Q: The target is the UPF0102 protein J4N83_03035 from a Chloroflexota bacterium.

Target sequence: MTRSRKSLGAFGESYAVALLTRSGYRVLSRNVRLTSGEIDIVARDGETLVFVEVRTRQSDRFGSPEESVTRAKAQRLIDLGHEYVQAHDVTSEEWRIDVVALEVDRKGNVTRADLIKSAVG

Starting binder sequence: MSEQEKAKEVLEKMKERVKKKFKDNEKQAEELVKLLDKMRERVGELSELSAETIVNFVEDLKKEDDPEELYFLVKLVYQLFEEKIKAEYEQ

Predicted starting complex, target first:
Amino acid sequence: MTRSRKSLGAFGESYAVALLTRSGYRVLSRNVRLTSGEIDIVARDGETLVFVEVRTRQSDRFGSPEESVTRAKAQRLIDLGHEYVQAHDVTSEEWRIDVVALEVDRKGNVTRADLIKSAVG
Amino acid sequence: MSEQEKAKEVLEKMKERVKKKFKDNEKQAEELVKLLDKMRERVGELSELSAETIVNFVEDLKKEDDPEELYFLVKLVYQLFEEKIKAEYEQ
């Protein structure tokens, strides 16, 4: 059912914003649309510009294997980061890509919430 | 009306909806009502923006007629609520 997947994505993003805030990040924007795609969250960790990819999985079995970003997705995120800094005239600033990995069980409990710094690149 | 007061109102309305939707499963109804009450009691501690987020998610729950999905979604909203409370006190 496509509605449940859209709700889970929106939940995951909002949860990630709260997690990042609690972790000391300053969230600048969400769902930033660029020519080559979309960045889920743009934030600051101190002076560092951080592009955050949010991955939310609903586990209907134990032993989920997908915790890391694939090489193809990693390259797309890197390309998006470059596009963002060019579009905003911040190419001289330090930046990186982080991942927030969330797992939710069938009963609506968050069973994993990891902030993985420098997960790409 | 503040987003915190609006959130209290929509949470109370959702509590009544839960009681109706789960009349054949009193244990689940009681669990969800307790979570909704916990959120109502503490939503005033959230910022306007965080409270607005809770309002939006709770309003979207009205669209769900399947009790199993509603149970799942209320639990998720509670998880989000708890994380936002932590964010208010931990940075």

A: Every structure here is a prediction, and each verdict on binding is computed from those models rather than measured.

Q: What does the first trial, T53Q/Q79M/A87N/E90D, do to the binder?

A: It brings a large predicted loss. In the starting binder, T53 grazes target S14, Q79 hydrogen-bonds to the backbone of target V110, A87 rests against target T21, and E90 forms a salt bridge with target R22. The variant cannot be placed reliably on the target, so no single mutation can be blamed. The starting design remains the parent sequence, the one each trial builds on and is compared with.

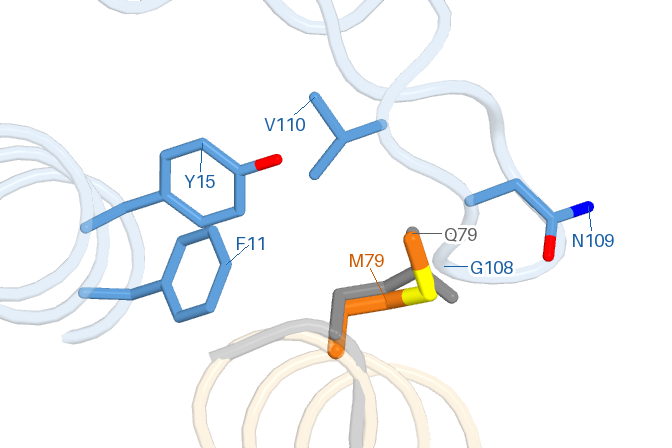
Binder Q79M near target N109 and V110, with the old side chain gray, the new one orange and target residues blue. These views use one predicted model apiece and draw its polar contacts as dashes; the discussion ignores those that don't recur across predictions.

Q: What about F72L alone?

A: The predicted loss is large. F72, on the binder's fourth helix, lies against target Q58, V104, R106 and G108, whereas leucine reaches only R106. Binder Q79 also loses its hydrogen bond to target V110. Leucine seems a poor substitute for the flat ring in this setting.

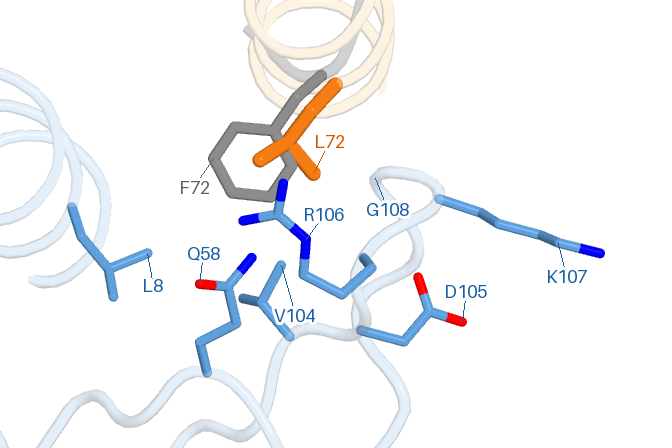
Binder F72L with target Q58, V104, R106 and G108.

Q: How does E90A fare?

A: It gives a predicted gain and becomes part of the parent sequence. Near the binder's C-terminus, alanine gives up the salt bridge to target R22 but still touches that residue, and binder Q91 now meets target T21. Alanine favors helices and may let this end settle against the target, so the salt bridge appears dispensable.

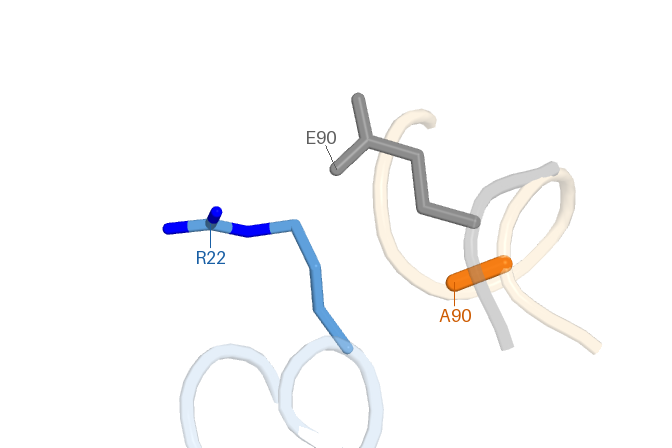
Binder E90A beside target R22.

Q: And D60S/F72Y/E83K/A87I?

A: A large predicted loss follows, with no dependable model of the complex. In the parent, D60 has no lasting target contact, F72 lies on the target's V104–G108 stretch, E83 pairs with target R22, and A87 fits against target A18, T21 and R22. Lysine at 83 could repel R22 and isoleucine could crowd the helix, but the trial separates neither effect.

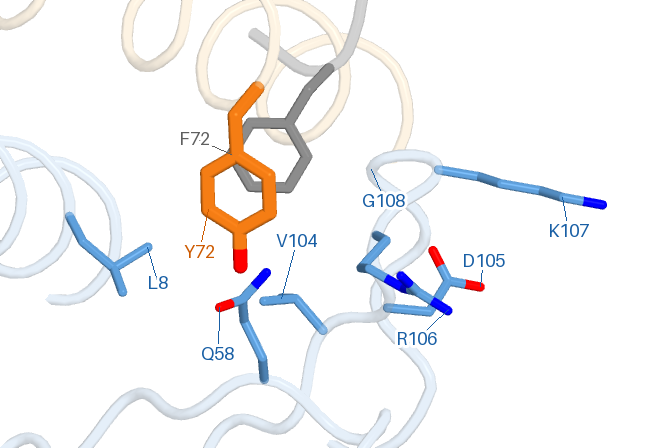
Binder F72Y with target V104, R106, K107 and G108.

Q: What happens with R40E/E83L/K84F/I85V?

A: This set produces a large predicted loss. Leucine at 83 still touches target Y15 and A18, but cannot keep glutamate's hydrogen bond to Y15 or salt bridge to R22. F84 leans on target A18, while binder positions 40 and 85 stay out of the interface. Binder E64 gains a salt bridge to target R3, but K86 and A87 lose contacts along the target helix, suggesting that this end of the binder sits less snugly.

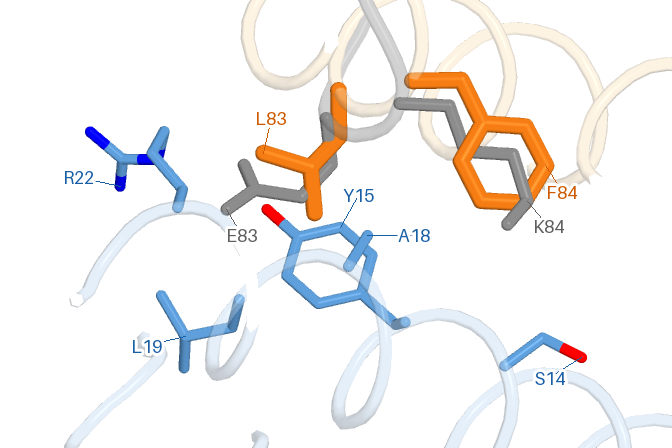
Binder E83L and K84F with target Y15, A18 and R22.

Q: What comes of T53S/F57S/K75W/L76F?

A: The models give a large predicted loss. On the binder's third helix, F57 covers target A10, F11 and S14, while serine merely brushes F11, and S53 loses its light touch on S14. W75 lies along the target's K107–N109 loop without lysine's backbone hydrogen bond, and F76 spreads to target L8 and G12. Binder L80 loses touch with target F11. Poorer hydrophobic cover of F11 is one plausible cause.

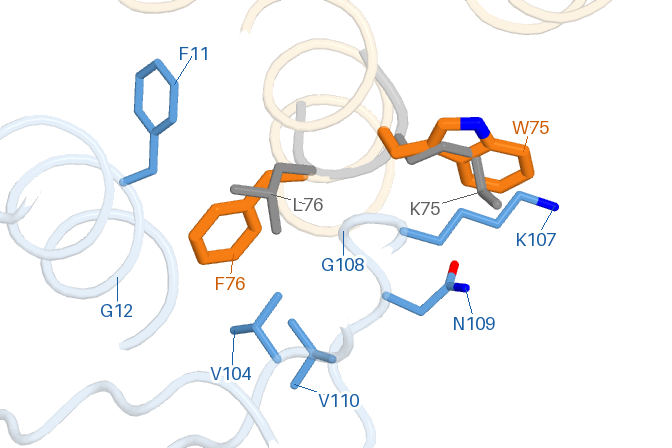
Binder L76F and K75W with target F11, V104 and the K107–V110 loop.

Q: What is the effect of K86E?

A: It is a predicted loss. Binder K86 lies against target R22, while glutamate hardly reaches it and forms no salt bridge despite its opposite charge. The useful feature may be lysine's long, flexible hydrocarbon stem.

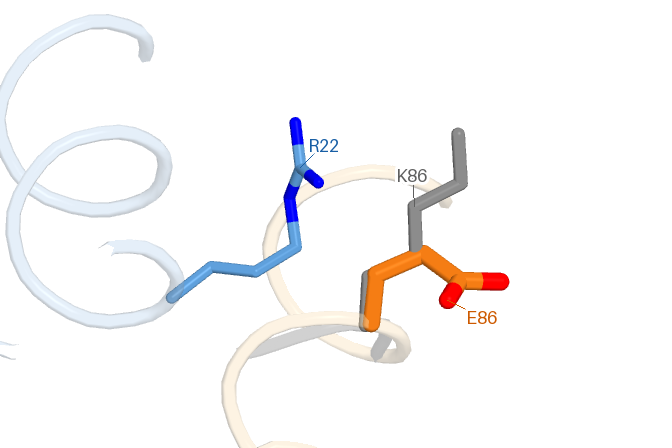
Binder K86E beside target R22.

Q: And E83L by itself?

A: The result is a predicted loss. Leucine keeps the packing on target Y15, A18 and L19 but drops the polar links to Y15 and R22. Binder K86 now sits close to the like-charged R22, binder A87 leaves target A18, and binder Q79 loses its backbone hydrogen bond. In this parent, glutamate may help balance the neighboring positive charges.

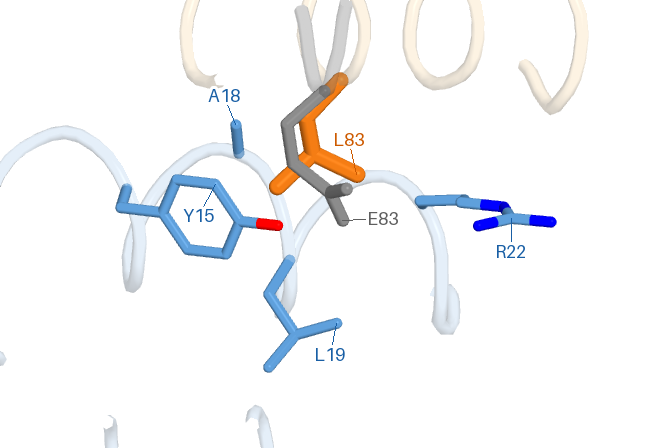
Binder E83L with target Y15, A18, L19 and R22.

Q: What does E69M do?

A: It causes a large predicted loss. E69, early in the binder's fourth helix, hydrogen-bonds to target S4, and methionine finds no lasting partner. A polar contact with the target's N-terminal segment may help hold this end, though one bond hardly explains so large an effect.

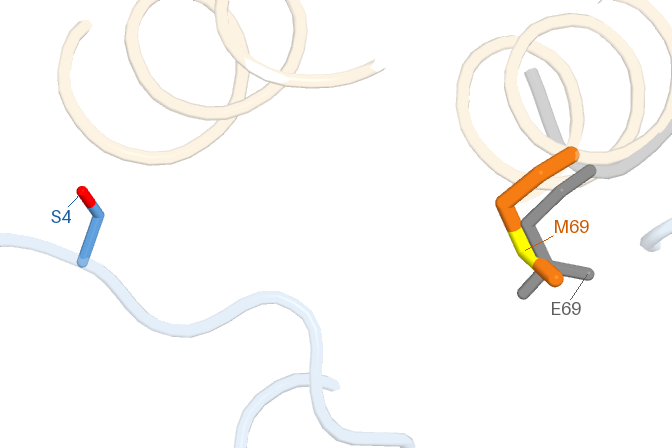
Binder E69M near target S4.

Q: How about Y71W/Q79M/L80F/E83Q?

A: The predicted loss is large, and the binder's placement becomes uncertain. In the parent, Y71 skims target K107, Q79 bonds to the backbone of target V110, L80 nestles among target F11, S14 and Y15, and E83 pairs with target R22. The mutations enlarge some side chains and remove polar or charged groups from others, and their effects cannot be told apart.

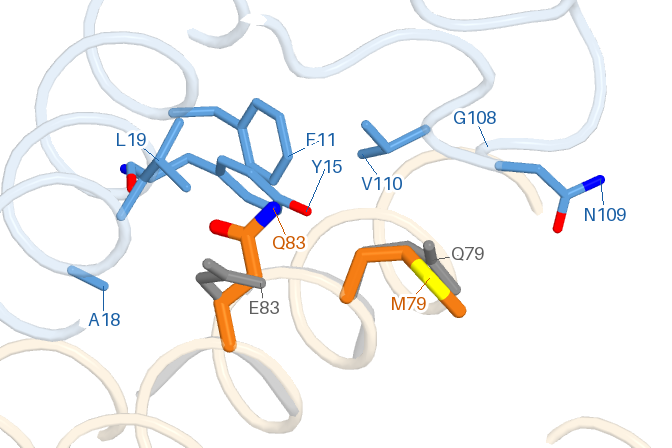
Binder E83Q and Q79M, overlaid on the parent's pose, with target Y15, N109 and V110.

Q: Where does E64D/E69Y/K84I/A90Y land?

A: It is predicted to be about level, so the parent sequence stays. D64, in a binder loop, turns a glancing contact with target R3 into a salt bridge. Y69 trades the bond to target S4 for bonds to S7 and the R3 backbone. I84 only grazes target A18, and Y90 touches target R22 and G24. Meanwhile binder F57 loses target S14, and binder K75 moves its hydrogen bond from target K107 to N109. These changes may cancel, and tyrosine, unlike methionine, keeps position 69 hydrogen-bonded.

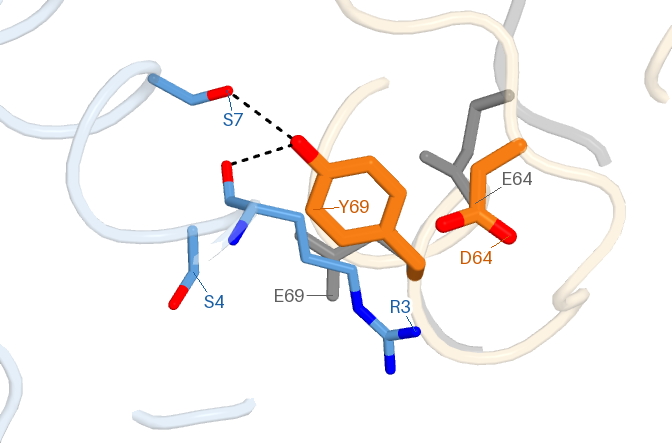
Binder E69Y and E64D with target R3, S4 and S7.

Q: What about Q79S?

A: The prediction is essentially unchanged, and the mutation is not kept. Serine gives up glutamine's packing on target F11, N109 and V110, and bonds to the backbone of G108 instead of V110. Binder K75 loses its bond to target K107. A short polar side chain apparently suffices if it still reaches this loop's backbone.

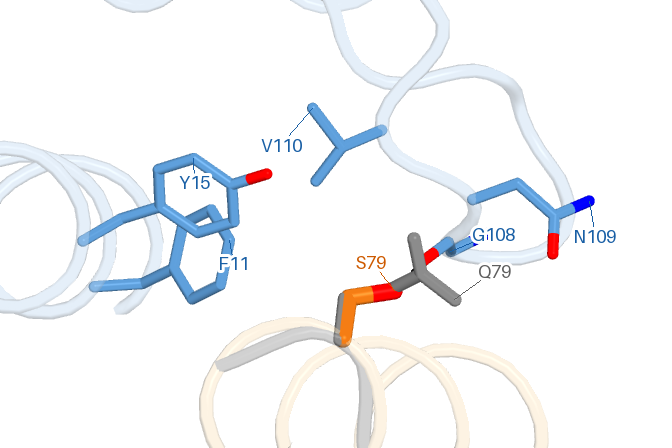
Binder Q79S with target F11, G108, N109 and V110.

Q: And K86W?

A: Tryptophan brings a large predicted loss. It touches target R22 as lysine does, but binder A87 loses its own contact with R22, while binder Y71 gains one with target K107. The rigid ring may disturb the local fit, although these small shifts do not account for the size of the loss.

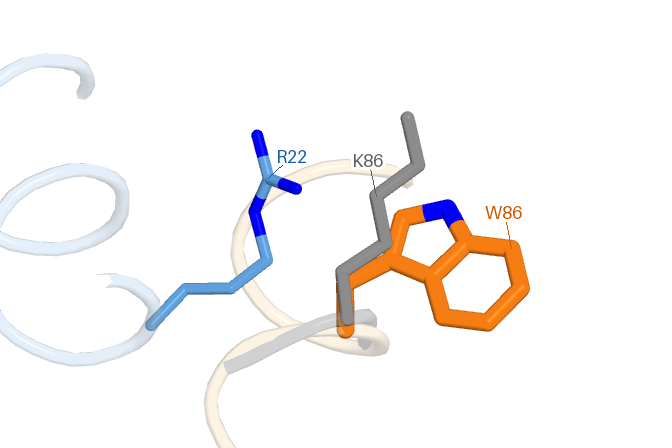
Binder K86W beside target R22.

Q: What follows from F57W/L80R/A90F/Q91L?

A: A large predicted loss, with no trustworthy binding position. In the parent, F57 and L80 both cover target F11 and S14, while A90 and Q91 touch target R22 and T21. Burying arginine beside F11 would probably be costly, but the other mutations may contribute too.

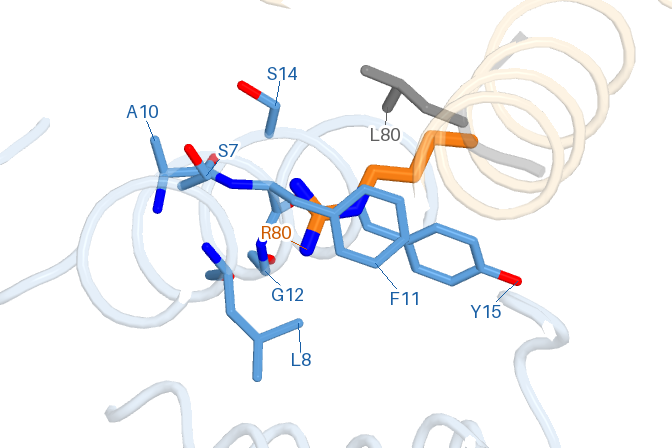
Binder L80R, overlaid on the parent's pose, with target F11, S14 and Y15.

Q: How does Q79E compare?

A: No real change is predicted, and the parent sequence keeps glutamine. Glutamate has nearly the same shape, and preserves both the packing on target F11, N109 and V110 and the V110 backbone bond. As with serine, hydrogen bonding to the loop seems to matter more than the exact residue.

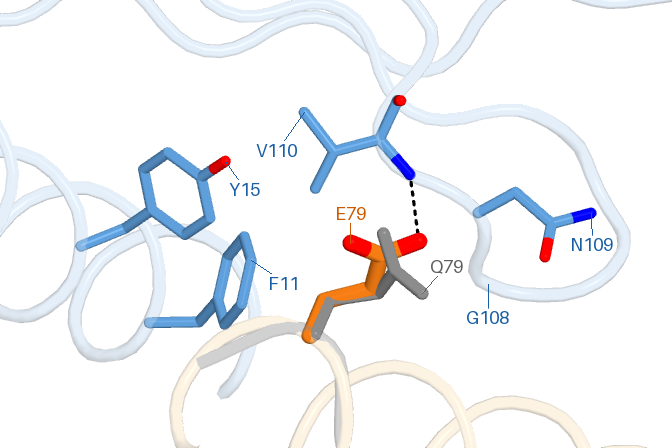
Binder Q79E with target F11, N109 and V110.

Q: What about K63L/E69Q/F72L/A87Y?

A: Together they give a large predicted loss, and the complex has no reliable arrangement. In the parent, K63 lacks a steady target contact, E69 bonds to target S4, F72 lies on the target loop, and A87 sits close against the target helix. F72L is already costly alone, and tyrosine may be too big for position 87, but their shares here are unknown.

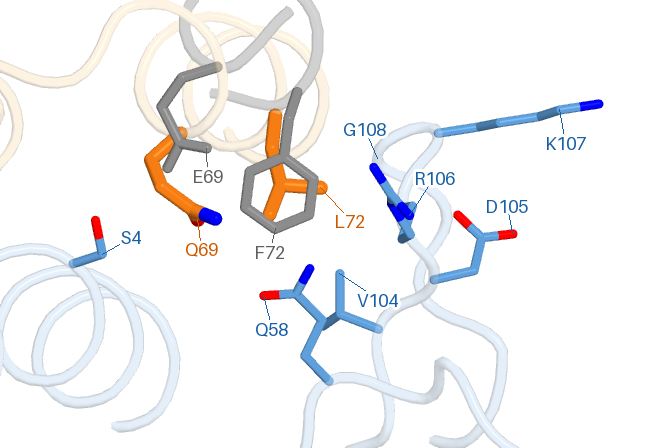
Binder F72L and E69Q with target S4, V104 and R106–G108.

Q: And Q79A/L80A/E83F/Q91V?

A: This combination is a large predicted loss, again without a dependable placement. It removes the side chains that bond to target V110, Y15 and R22, trims the leucine covering target F11, and changes the binder's terminal residue beside target T21. Too much changes at once to single out a cause.

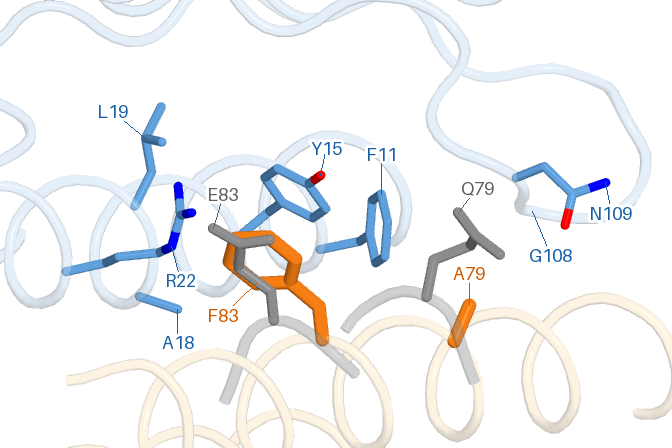
Binder E83F and Q79A with target F11, Y15, R22 and N109.

Q: What does L35K/L36I/F72A/E83L do?

A: It yields a predicted gain and becomes the parent sequence. Positions 35 and 36, on the binder's second helix, make no steady target contact before or after. A72 touches only target K107, giving up the ring's wider coverage. Binder K75 loses its packing on K107 but gains a hydrogen bond to target N109, binder Q79 adds one to the G108 backbone, and binder L76 reaches target R3. L83 gives up glutamate's polar links but packs on target Y15, A18, L19 and now R22.

E83L alone is a predicted loss, as is shrinking F72 to leucine, so context matters. Alanine may let the helix reseat against the loop, or the second-helix mutations may adjust the binder's own packing. No trial isolates either explanation.

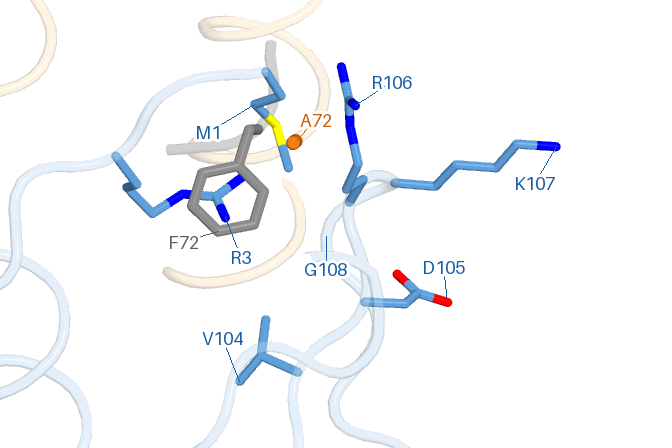
Binder F72A with target R3, V104, R106, K107 and G108.

Q: Which design is best overall?

A: The one carrying L35K/L36I/F72A/E83L/E90A, a predicted gain over the start with a confidently modelled interface.

Final binder sequence: MSEQEKAKEVLEKMKERVKKKFKDNEKQAEELVKKIDKMRERVGELSELSAETIVNFVEDLKKEDDPEELYALVKLVYQLFELKIKAEYAQ

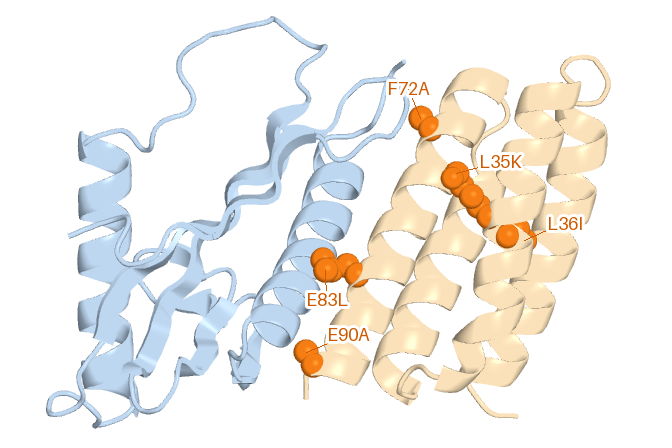
The whole final complex, with the target pale blue, the binder pale orange and side chains that differ from the start as orange spheres.

Q: What does this target want from a binder?

A: The predictions favor a helix lying along the target's F11–R22 helical face and its K107–V110 loop. Binder F57, L76 and L80 supply hydrophobic cover around target F11. Variants that change them all show large predicted losses, though always alongside other mutations. At the loop, the models favor hydrogen bonding from binder K75 and a polar residue at 79, where glutamine, glutamate and serine perform similarly.

Near target T21 and R22, the predictions favor lysine at binder position 86 and alanine over glutamate at 90. Position 87 is best left small, although it is never tested alone. Binder positions 72 and 83 depend on context: phenylalanine and glutamate suit the earlier parent, while alanine and leucine work together with L35K/L36I.

The models argue against methionine at binder position 69, leucine at 72, and glutamate or tryptophan at 86. They also give little reason to choose a residue for charge pairing alone, since the best predicted design has no salt bridge to target R22.